Researcher: What surface does this minibinder cover on its target, a DUF2267 domain-containing protein from Bacteroidota?

The target sequence is MVLDFDKYATKGNEFIRLVAMELEVPRDMAGRITRAVLHALRNRFNHQESFHLLAQLPMAIKSVYVDGWRFGQPVPRIRHITELLDEVRAEDGKMSGYDFGNNAKALRAVKAVFKSLGSFVSPGQLNDLLATLPNEIRVFLQDAVPSVSTVSQK

The 70-residue starting binder is NDDDTAEQRFARIVARLILKEGIQYVKKQAGPDSGLTYEQIVNKAVKLLSKTIPNLKKPFEEVGKDILNQ

Predicted structure:
């Protein structure tokens, strides 16, 4: 008898463990970081990109991604990496000082979550997600994806 | 269904949250003057999401029916 819910927990814990290992932080902190980063990224992706991403996420991580998804709420456009980092801190709330510290730490945290995404999400889908981001943000995040080519082949 | 596993119940919870966004997406794509009924919008969202996230097809269909039977 396979415990179906245990399968979801195993893959979700793997995602969080990768973030915790990359950042050298405790698991509970990695969990808060993951939630905050995914919610900030959710604000940057259109619905089609969110649905395609959700298709490849572990079920437990899908639940984190969709929790509190605000039906019909417009989100501000942003252009700069610092605006993304501000949204991440805002999503984390009162713990953001502990979890993200300064902009360098917050950027490392966003990259760590993106890197963990690379363990579950195909390179093609990650390239599609990066392509929807404002140019400055995309440039900052490109090196977090292990399969992304820096040279286009035609 | 009372025989559902905990995993199946959890999948329906996740599917409901995703379908809510899918319904909003279809409404926005169609626009206010589309002439689509709410049932048509929900069915379109279920079809779109079932194709995009096939491992949640059954939960999407079940939640869609629940929404339309309210």
């Amino acid at each position: 008898m396979v415990l179906d819910f245990d399968k979801y927990a195993t893959k979700g814990n793997e995602f969080i463990r990768l973030v915790a290992m990359e950042l050298e932080v405790p698991r509970d902190m990695a969990g808060r970081i993951t939630r905050a980063v995914l919610h900030a990224l959710r604000n940057r992706f259109n619905h089609q990109e969110s649905f395609h991403l959700l298709a490849q996420l572990p079920m437990a991580i899908k639940s984190v991604y969709v929790d509190g998804w605000r039906f019909g709420q417009p989100v501000p456009r942003i252009r700069h990496i610092t605006e993304l980092l501000d949204e991440v801190r805002a999503e984390d709330g009162k713990m953001s000082g502990y979890d993200f510290g300064n902009n360098a730490k917050a950027l490392r945290a966003v990259k760590a979550v993106f890197k963990s995404l690379g363990s579950f999400v195909s390179p093609g889908q990650l390239n599609d997600l990066l392509a929807t981001l404002p140019n400055e943000i995309r440039v900052f995040l490109q090196d977090a994806v292990p399969s992304v080519s820096t040279v286009s082949q035609k | 269904n009372d025989d559902d596993t905990a995993e199946q119940r959890f999948a329906r919870i996740v599917a409901r949250l995703i379908l809510k966004e899918g319904i909003q997406y279809v409404k926005k794509q169609a626009g206010p003057d589309s002439g689509l009924t709410y049932e048509q919008i929900v069915n379109k969202a279920v079809k779109l999401l079932s194709k995009t996230i096939p491992n949640l097809k059954k939960p999407f269909e079940e939640v869609g029916k629940d929404i339309l039977n309210q």

Modeller: It covers a largely helical surface, with target Phe5 and Tyr8 at one end, Met59 and Val66 along the middle, and aromatic Phe51, Trp69 and Phe71 at the other end. The binder's first helix lies across it, supported by the second helix and the following loop. All structures here are computed, so every effect on binding is a prediction rather than a measurement.

Researcher: What does Asn55→Asp do in the binder's loop?

Modeller: It ranks far higher and becomes the best design so far. Asn55 only grazes target Lys62, and Asp55 has no steady partner in this model. Elsewhere, binder Glu21 gains packing against target His47, while binder Glu7 loses its hydrogen bond to target Tyr8. These contacts do not explain so large a gain.

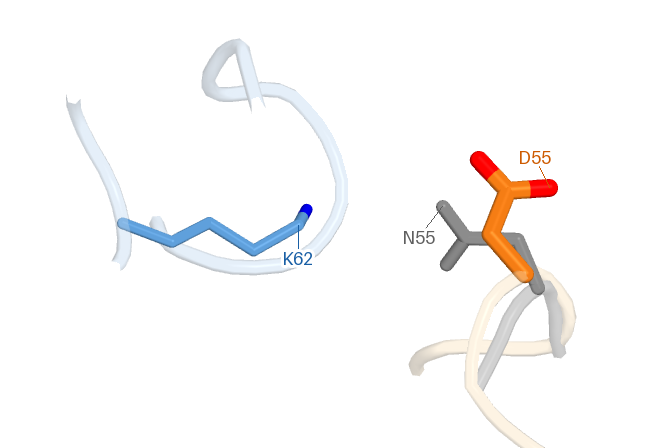
Asn55→Asp beside target Lys62, with the old side chain gray, the new one orange and the target's residues blue. These views use one predicted model apiece and draw its polar contacts as dashes; a bond that most other predictions lack is treated as absent in the text.

Researcher: With Asp55 carried forward, what about Glu21→Asp in the first helix?

Modeller: Predicted binding is far weaker. Glu21 hydrogen-bonds to target His47 and the backbone of Phe71 while lying against Phe51 and Trp69. The Asp variant has no reliable placement. Its shorter side chain probably sacrifices packing while keeping a charge beside those rings.

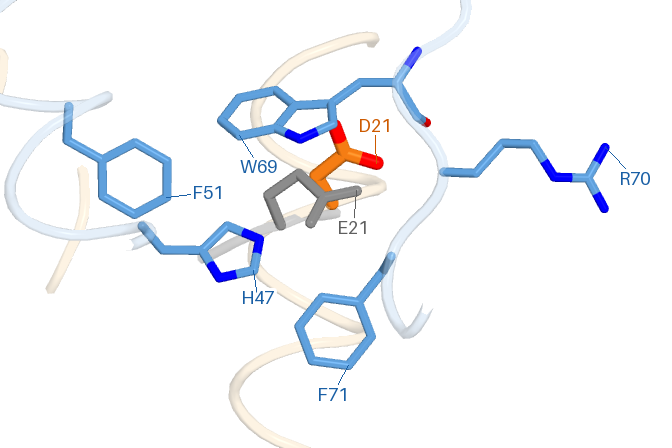
Glu21→Asp with target His47, Phe51, Trp69 and Phe71.

Researcher: And Val14→Ala with Leu17→Ile, in the same helix?

Modeller: The pair ranks far lower. Val14 rests on target Met59, Lys62 and Ser63, and Leu17 on Val66, but the variant cannot be placed confidently. Alanine may leave a gap, though this trial cannot separate the substitutions.

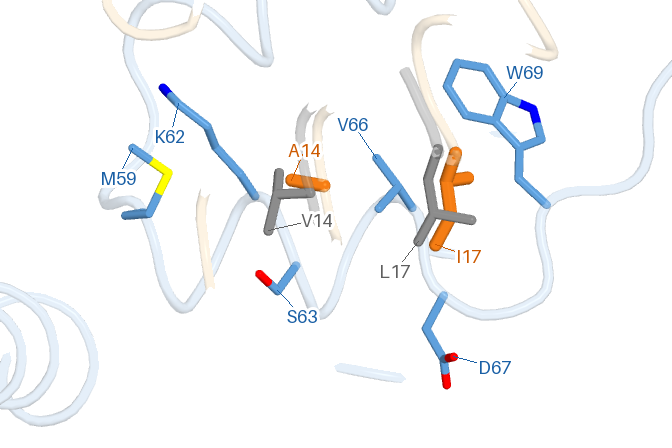
Val14→Ala and Leu17→Ile with target Met59, Lys62, Ser63 and Val66.

Researcher: How does Leu56→Gln fare in the loop?

Modeller: It ranks about the same, so leucine stays. Leucine touches target Met59 and Lys62, whereas glutamine keeps only Met59, suggesting that this packing against Lys62 matters little.

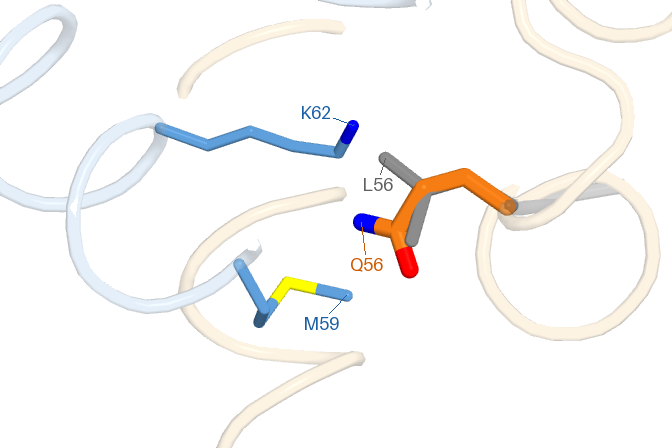
Leu56→Gln with target Met59 and Lys62.

Researcher: What about Glu21→Trp with its neighbor Gly22→Val?

Modeller: Together they are predicted to destabilize the complex greatly. Glu21 sits against the target's aromatic cluster and Gly22 just brushes target Phe51; afterward, no dependable binding arrangement emerges. Either larger side chain could crowd the site.

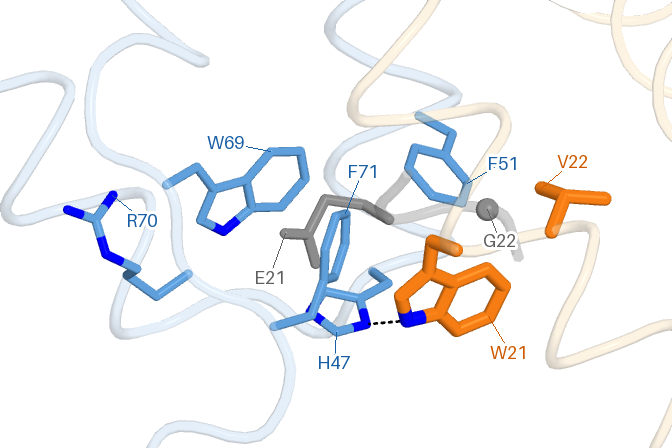
Glu21→Trp and Gly22→Val with target His47, Phe51, Trp69 and Phe71.

Researcher: What happens with Ala11→Met in the first helix?

Modeller: It ranks lower. Alanine hardly reaches target Tyr8 and Met59, while methionine packs against Met59, and binder Glu7 regains its hydrogen bond to Tyr8. The added contacts do not account for the decline.

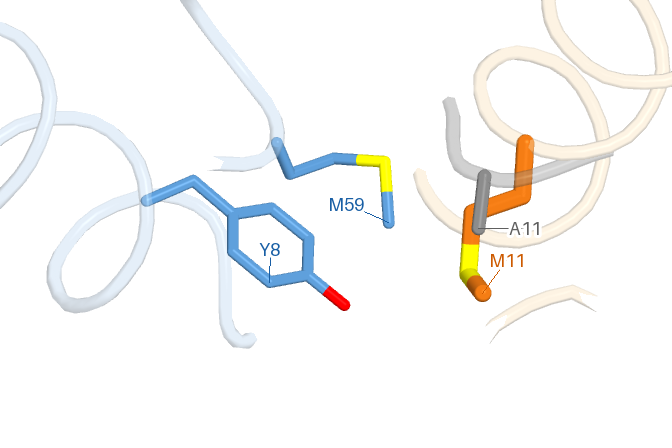
Ala11→Met with target Tyr8 and Met59.

Researcher: And Glu7→Tyr in the first helix with Thr52→Tyr in the second?

Modeller: Predicted binding is weaker. Binder position 7 trades target Phe5, Lys7 and Tyr8 for Met59. Tyr52 keeps threonine's contacts with target Phe51 and His52 and adds a hydrogen bond to Gln48. Binder Ala11 gains Met59, but binder Phe10 loses Phe5. The losses around Phe5 may outweigh the gains, though neither substitution can be blamed alone.

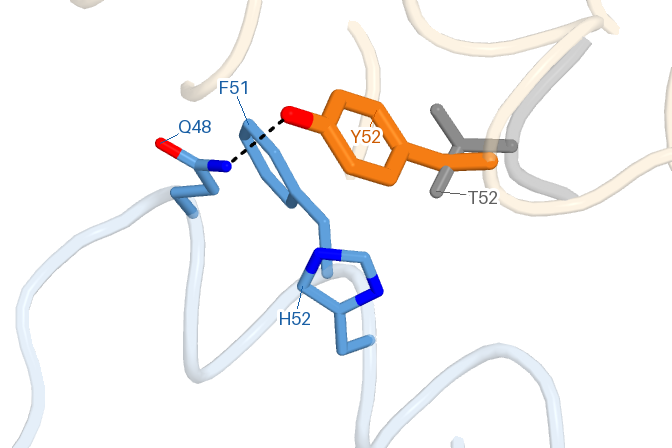
Thr52→Tyr with target Gln48, Phe51 and His52.

Researcher: What does Ala11→Phe do?

Modeller: It ranks far lower. Alanine's faint contact with target Tyr8 and Met59 gives way to an uncertain placement of the binder. Taken with methionine, this suggests little room here, especially for a rigid ring.

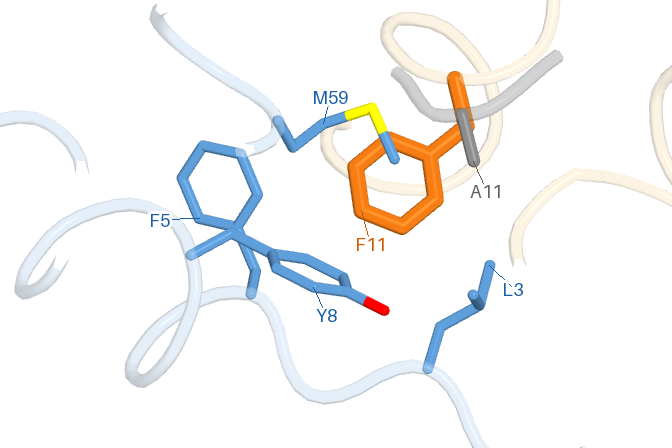
Ala11→Phe with target Phe5, Tyr8 and Met59.

Researcher: How about Glu7→Arg?

Modeller: This is predicted to destabilize the complex substantially. Glutamate lies against target Phe5, Lys7 and Tyr8. Arginine keeps Tyr8, adding a backbone hydrogen bond to it, but brings positive charge close to target Lys7. Repulsion and lost packing plausibly both contribute.

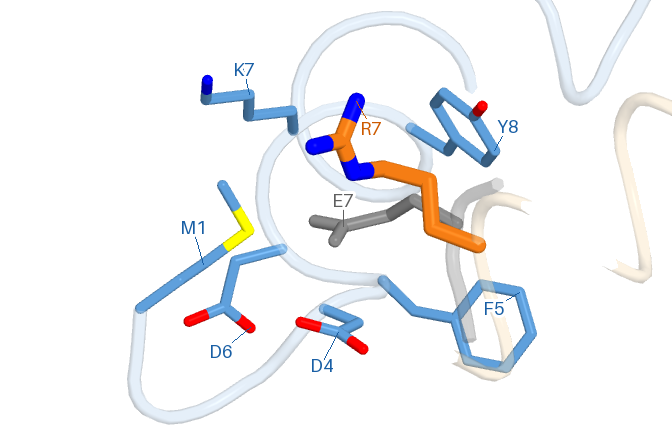
Glu7→Arg with target Phe5, Lys7 and Tyr8.

Researcher: What about Ile13→Arg with Leu17→Ile, both in the first helix?

Modeller: Predicted binding is stronger, and both join Asp55 in the best design so far. Neither residue at position 13 steadily touches the target, and Ile17 meets target Val66 as leucine does, so the contacts reveal neither the cause nor which substitution helps. Since Ile17 is tolerated here, Val14→Ala looks the likelier problem in the earlier pair.

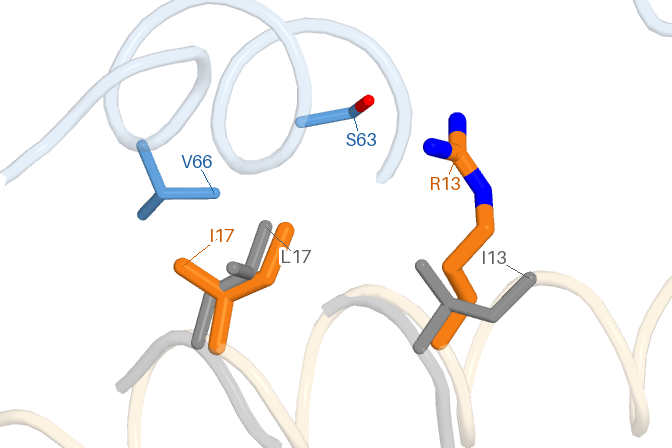
Leu17→Ile and Ile13→Arg with target Ser63 and Val66.

Researcher: From there, how do Lys28→Ile in the first helix and Leu49→Val in the second fare?

Modeller: They rank lower. Lys28 leans on target Phe71, a contact isoleucine loses, while Val49 still meets target Phe51 with a shorter side chain. Either could thin the cover over these rings.

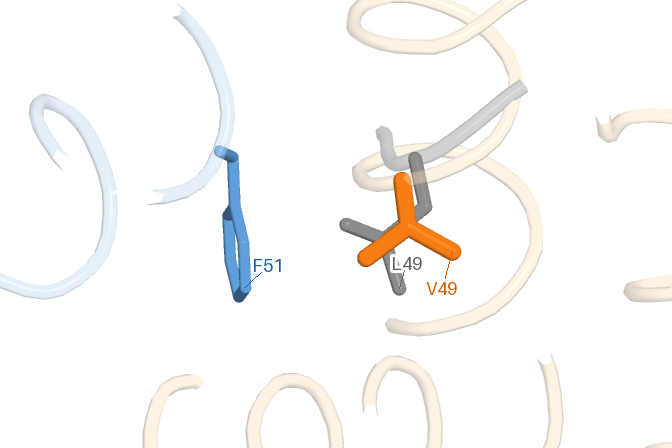
Leu49→Val with target Phe51.

Researcher: And Val14→Tyr?

Modeller: Predicted binding is much weaker. Valine nestles among target Met59, Lys62 and Ser63, whereas the tyrosine variant finds no convincing fit. The ring is probably too large for that space.

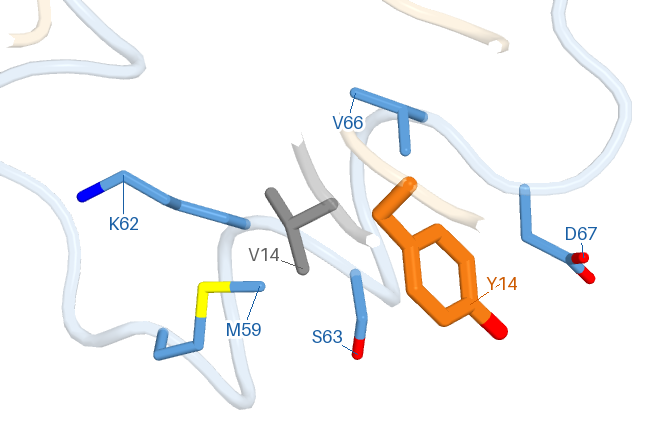
Val14→Tyr with target Met59, Lys62, Ser63 and Val66.

Researcher: What about Val14→Gln?

Modeller: It also ranks far lower, with no trustworthy arrangement to replace valine's packing. Glutamine is longer and polar. Together, the variants suggest that this spot needs a nonpolar side chain of about valine's size.

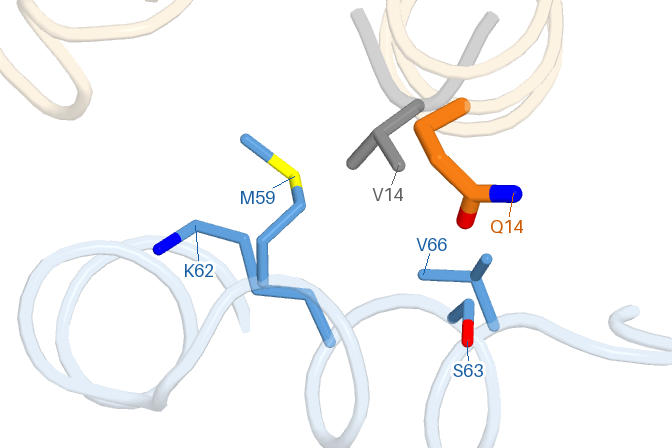
Val14→Gln with target Met59, Lys62, Ser63 and Val66.

Researcher: What happens when Glu21→Asp accompanies Ile53→Ser in the loop?

Modeller: A large destabilization is predicted. Beforehand, Glu21 engages the target's aromatic cluster and Ile53 touches target Ala55; afterward, the binder's position is unresolved. Asp21 is already damaging alone, so serine's share is unknown.

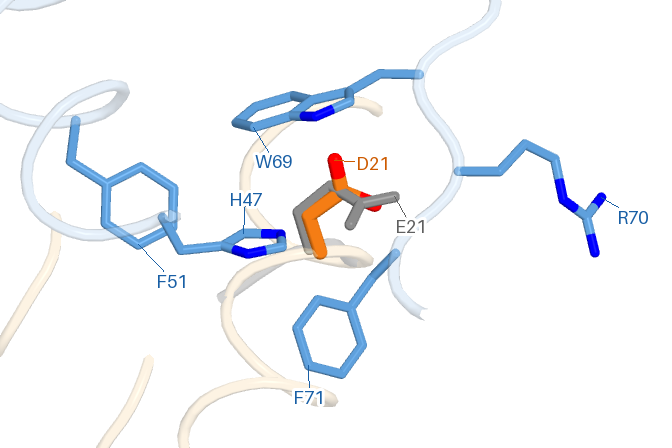
Glu21→Asp, with the variant laid onto the earlier design's pose, beside target His47, Phe51, Trp69 and Phe71.

Researcher: And Glu21→Ile?

Modeller: It ranks higher and becomes the best design so far. Isoleucine gives up the hydrogen bonds to target His47 and the Phe71 backbone, yet packs against His47, Phe51, Trp69, Arg70 and Phe71. This patch apparently values nonpolar contact over those bonds, perhaps because burying a charge means stripping away its water.

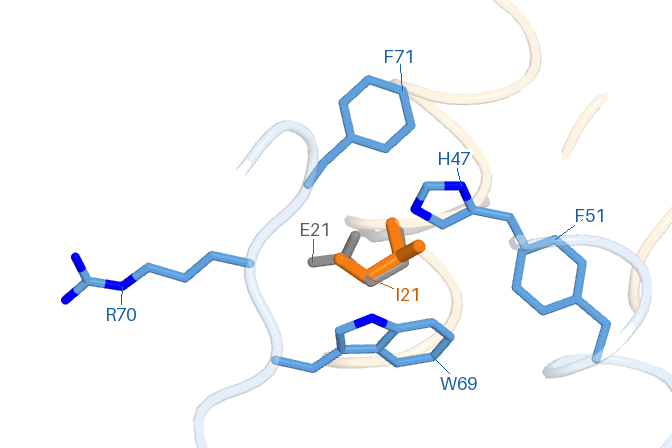
Glu21→Ile with target His47, Phe51, Trp69, Arg70 and Phe71.

Researcher: With Ile21 kept, what does Leu49→Ser do?

Modeller: Predicted binding is far weaker. Leucine presses against target Phe51, which serine scarcely reaches. Binder Tyr25 also loses target His47 and Phe51, and binder Glu7 loses target Tyr8. Leucine's hydrophobic bulk may help seat the wider interface.

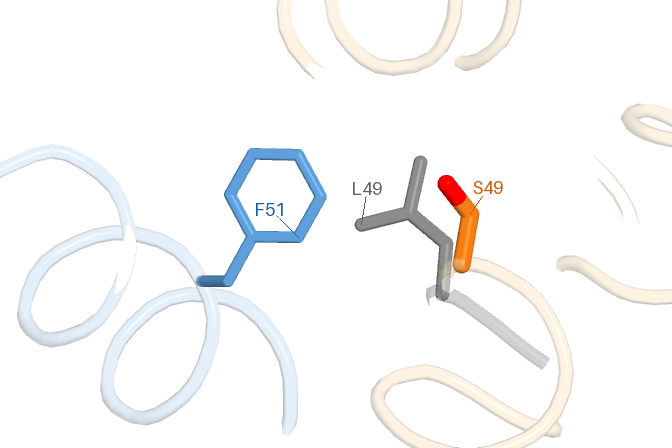
Leu49→Ser with target Phe51.

Researcher: How about Phe10→Trp in the first helix with Leu56→Pro in the loop?

Modeller: The pair ranks far lower. Tryptophan keeps target Tyr8, Met59, Ala60 and Ser63 but loses Phe5. Proline only skims target Met59 and loses Lys62. A salt bridge between binder Asp55 and Lys62, present in the best design so far, also disappears. The larger ring or a distorted loop could be responsible.

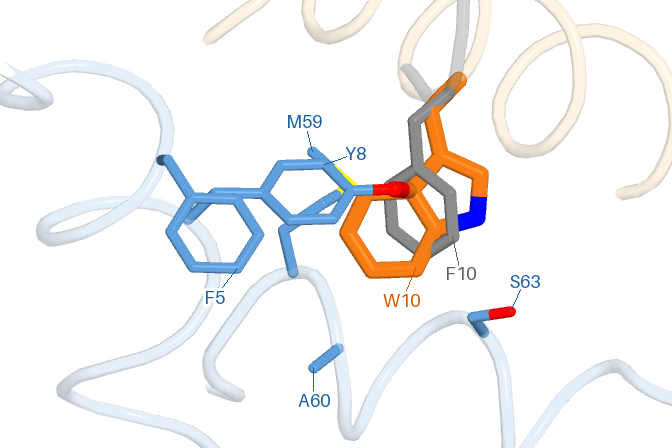
Phe10→Trp with target Phe5, Tyr8, Met59, Ala60 and Ser63.

Researcher: Which design is best overall?

Modeller: The one carrying Ile13→Arg, Leu17→Ile, Glu21→Ile and Asn55→Asp. It ranks far higher than the start, and its interface is predicted with confidence.

Its sequence is NDDDTAEQRFARRVARIILKIGIQYVKKQAGPDSGLTYEQIVNKAVKLLSKTIPDLKKPFEEVGKDILNQ

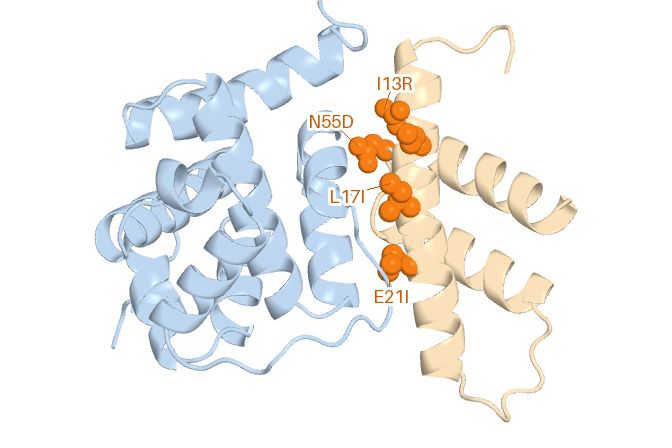
The whole final complex, with the target pale blue, the binder pale orange and side chains that differ from the start as orange spheres.

Researcher: What does this target want from a binder?

Modeller: The predictions favor a closely fitted hydrophobic face. On the binder's first helix, that means aromatic Phe10 spanning target Phe5, Tyr8 and Met59, compact Val14 against Met59, Lys62 and Ser63, and branched, nonpolar Ile21 in the aromatic cluster. Binder Leu49 supplies bulk against target Phe51. Binder Ile18 and Tyr25 also cover that ring, although no trial varies them.

Around this core, the predictions favor binder Asp55 near target Lys62, Arg13 with Ile17 as a pair, and keeping Glu7 and small Ala11. In the binder, they disfavor bulk at position 11, large or polar side chains at 14, aspartate at 21, serine at 49 and arginine at 7, beside the target's lysine.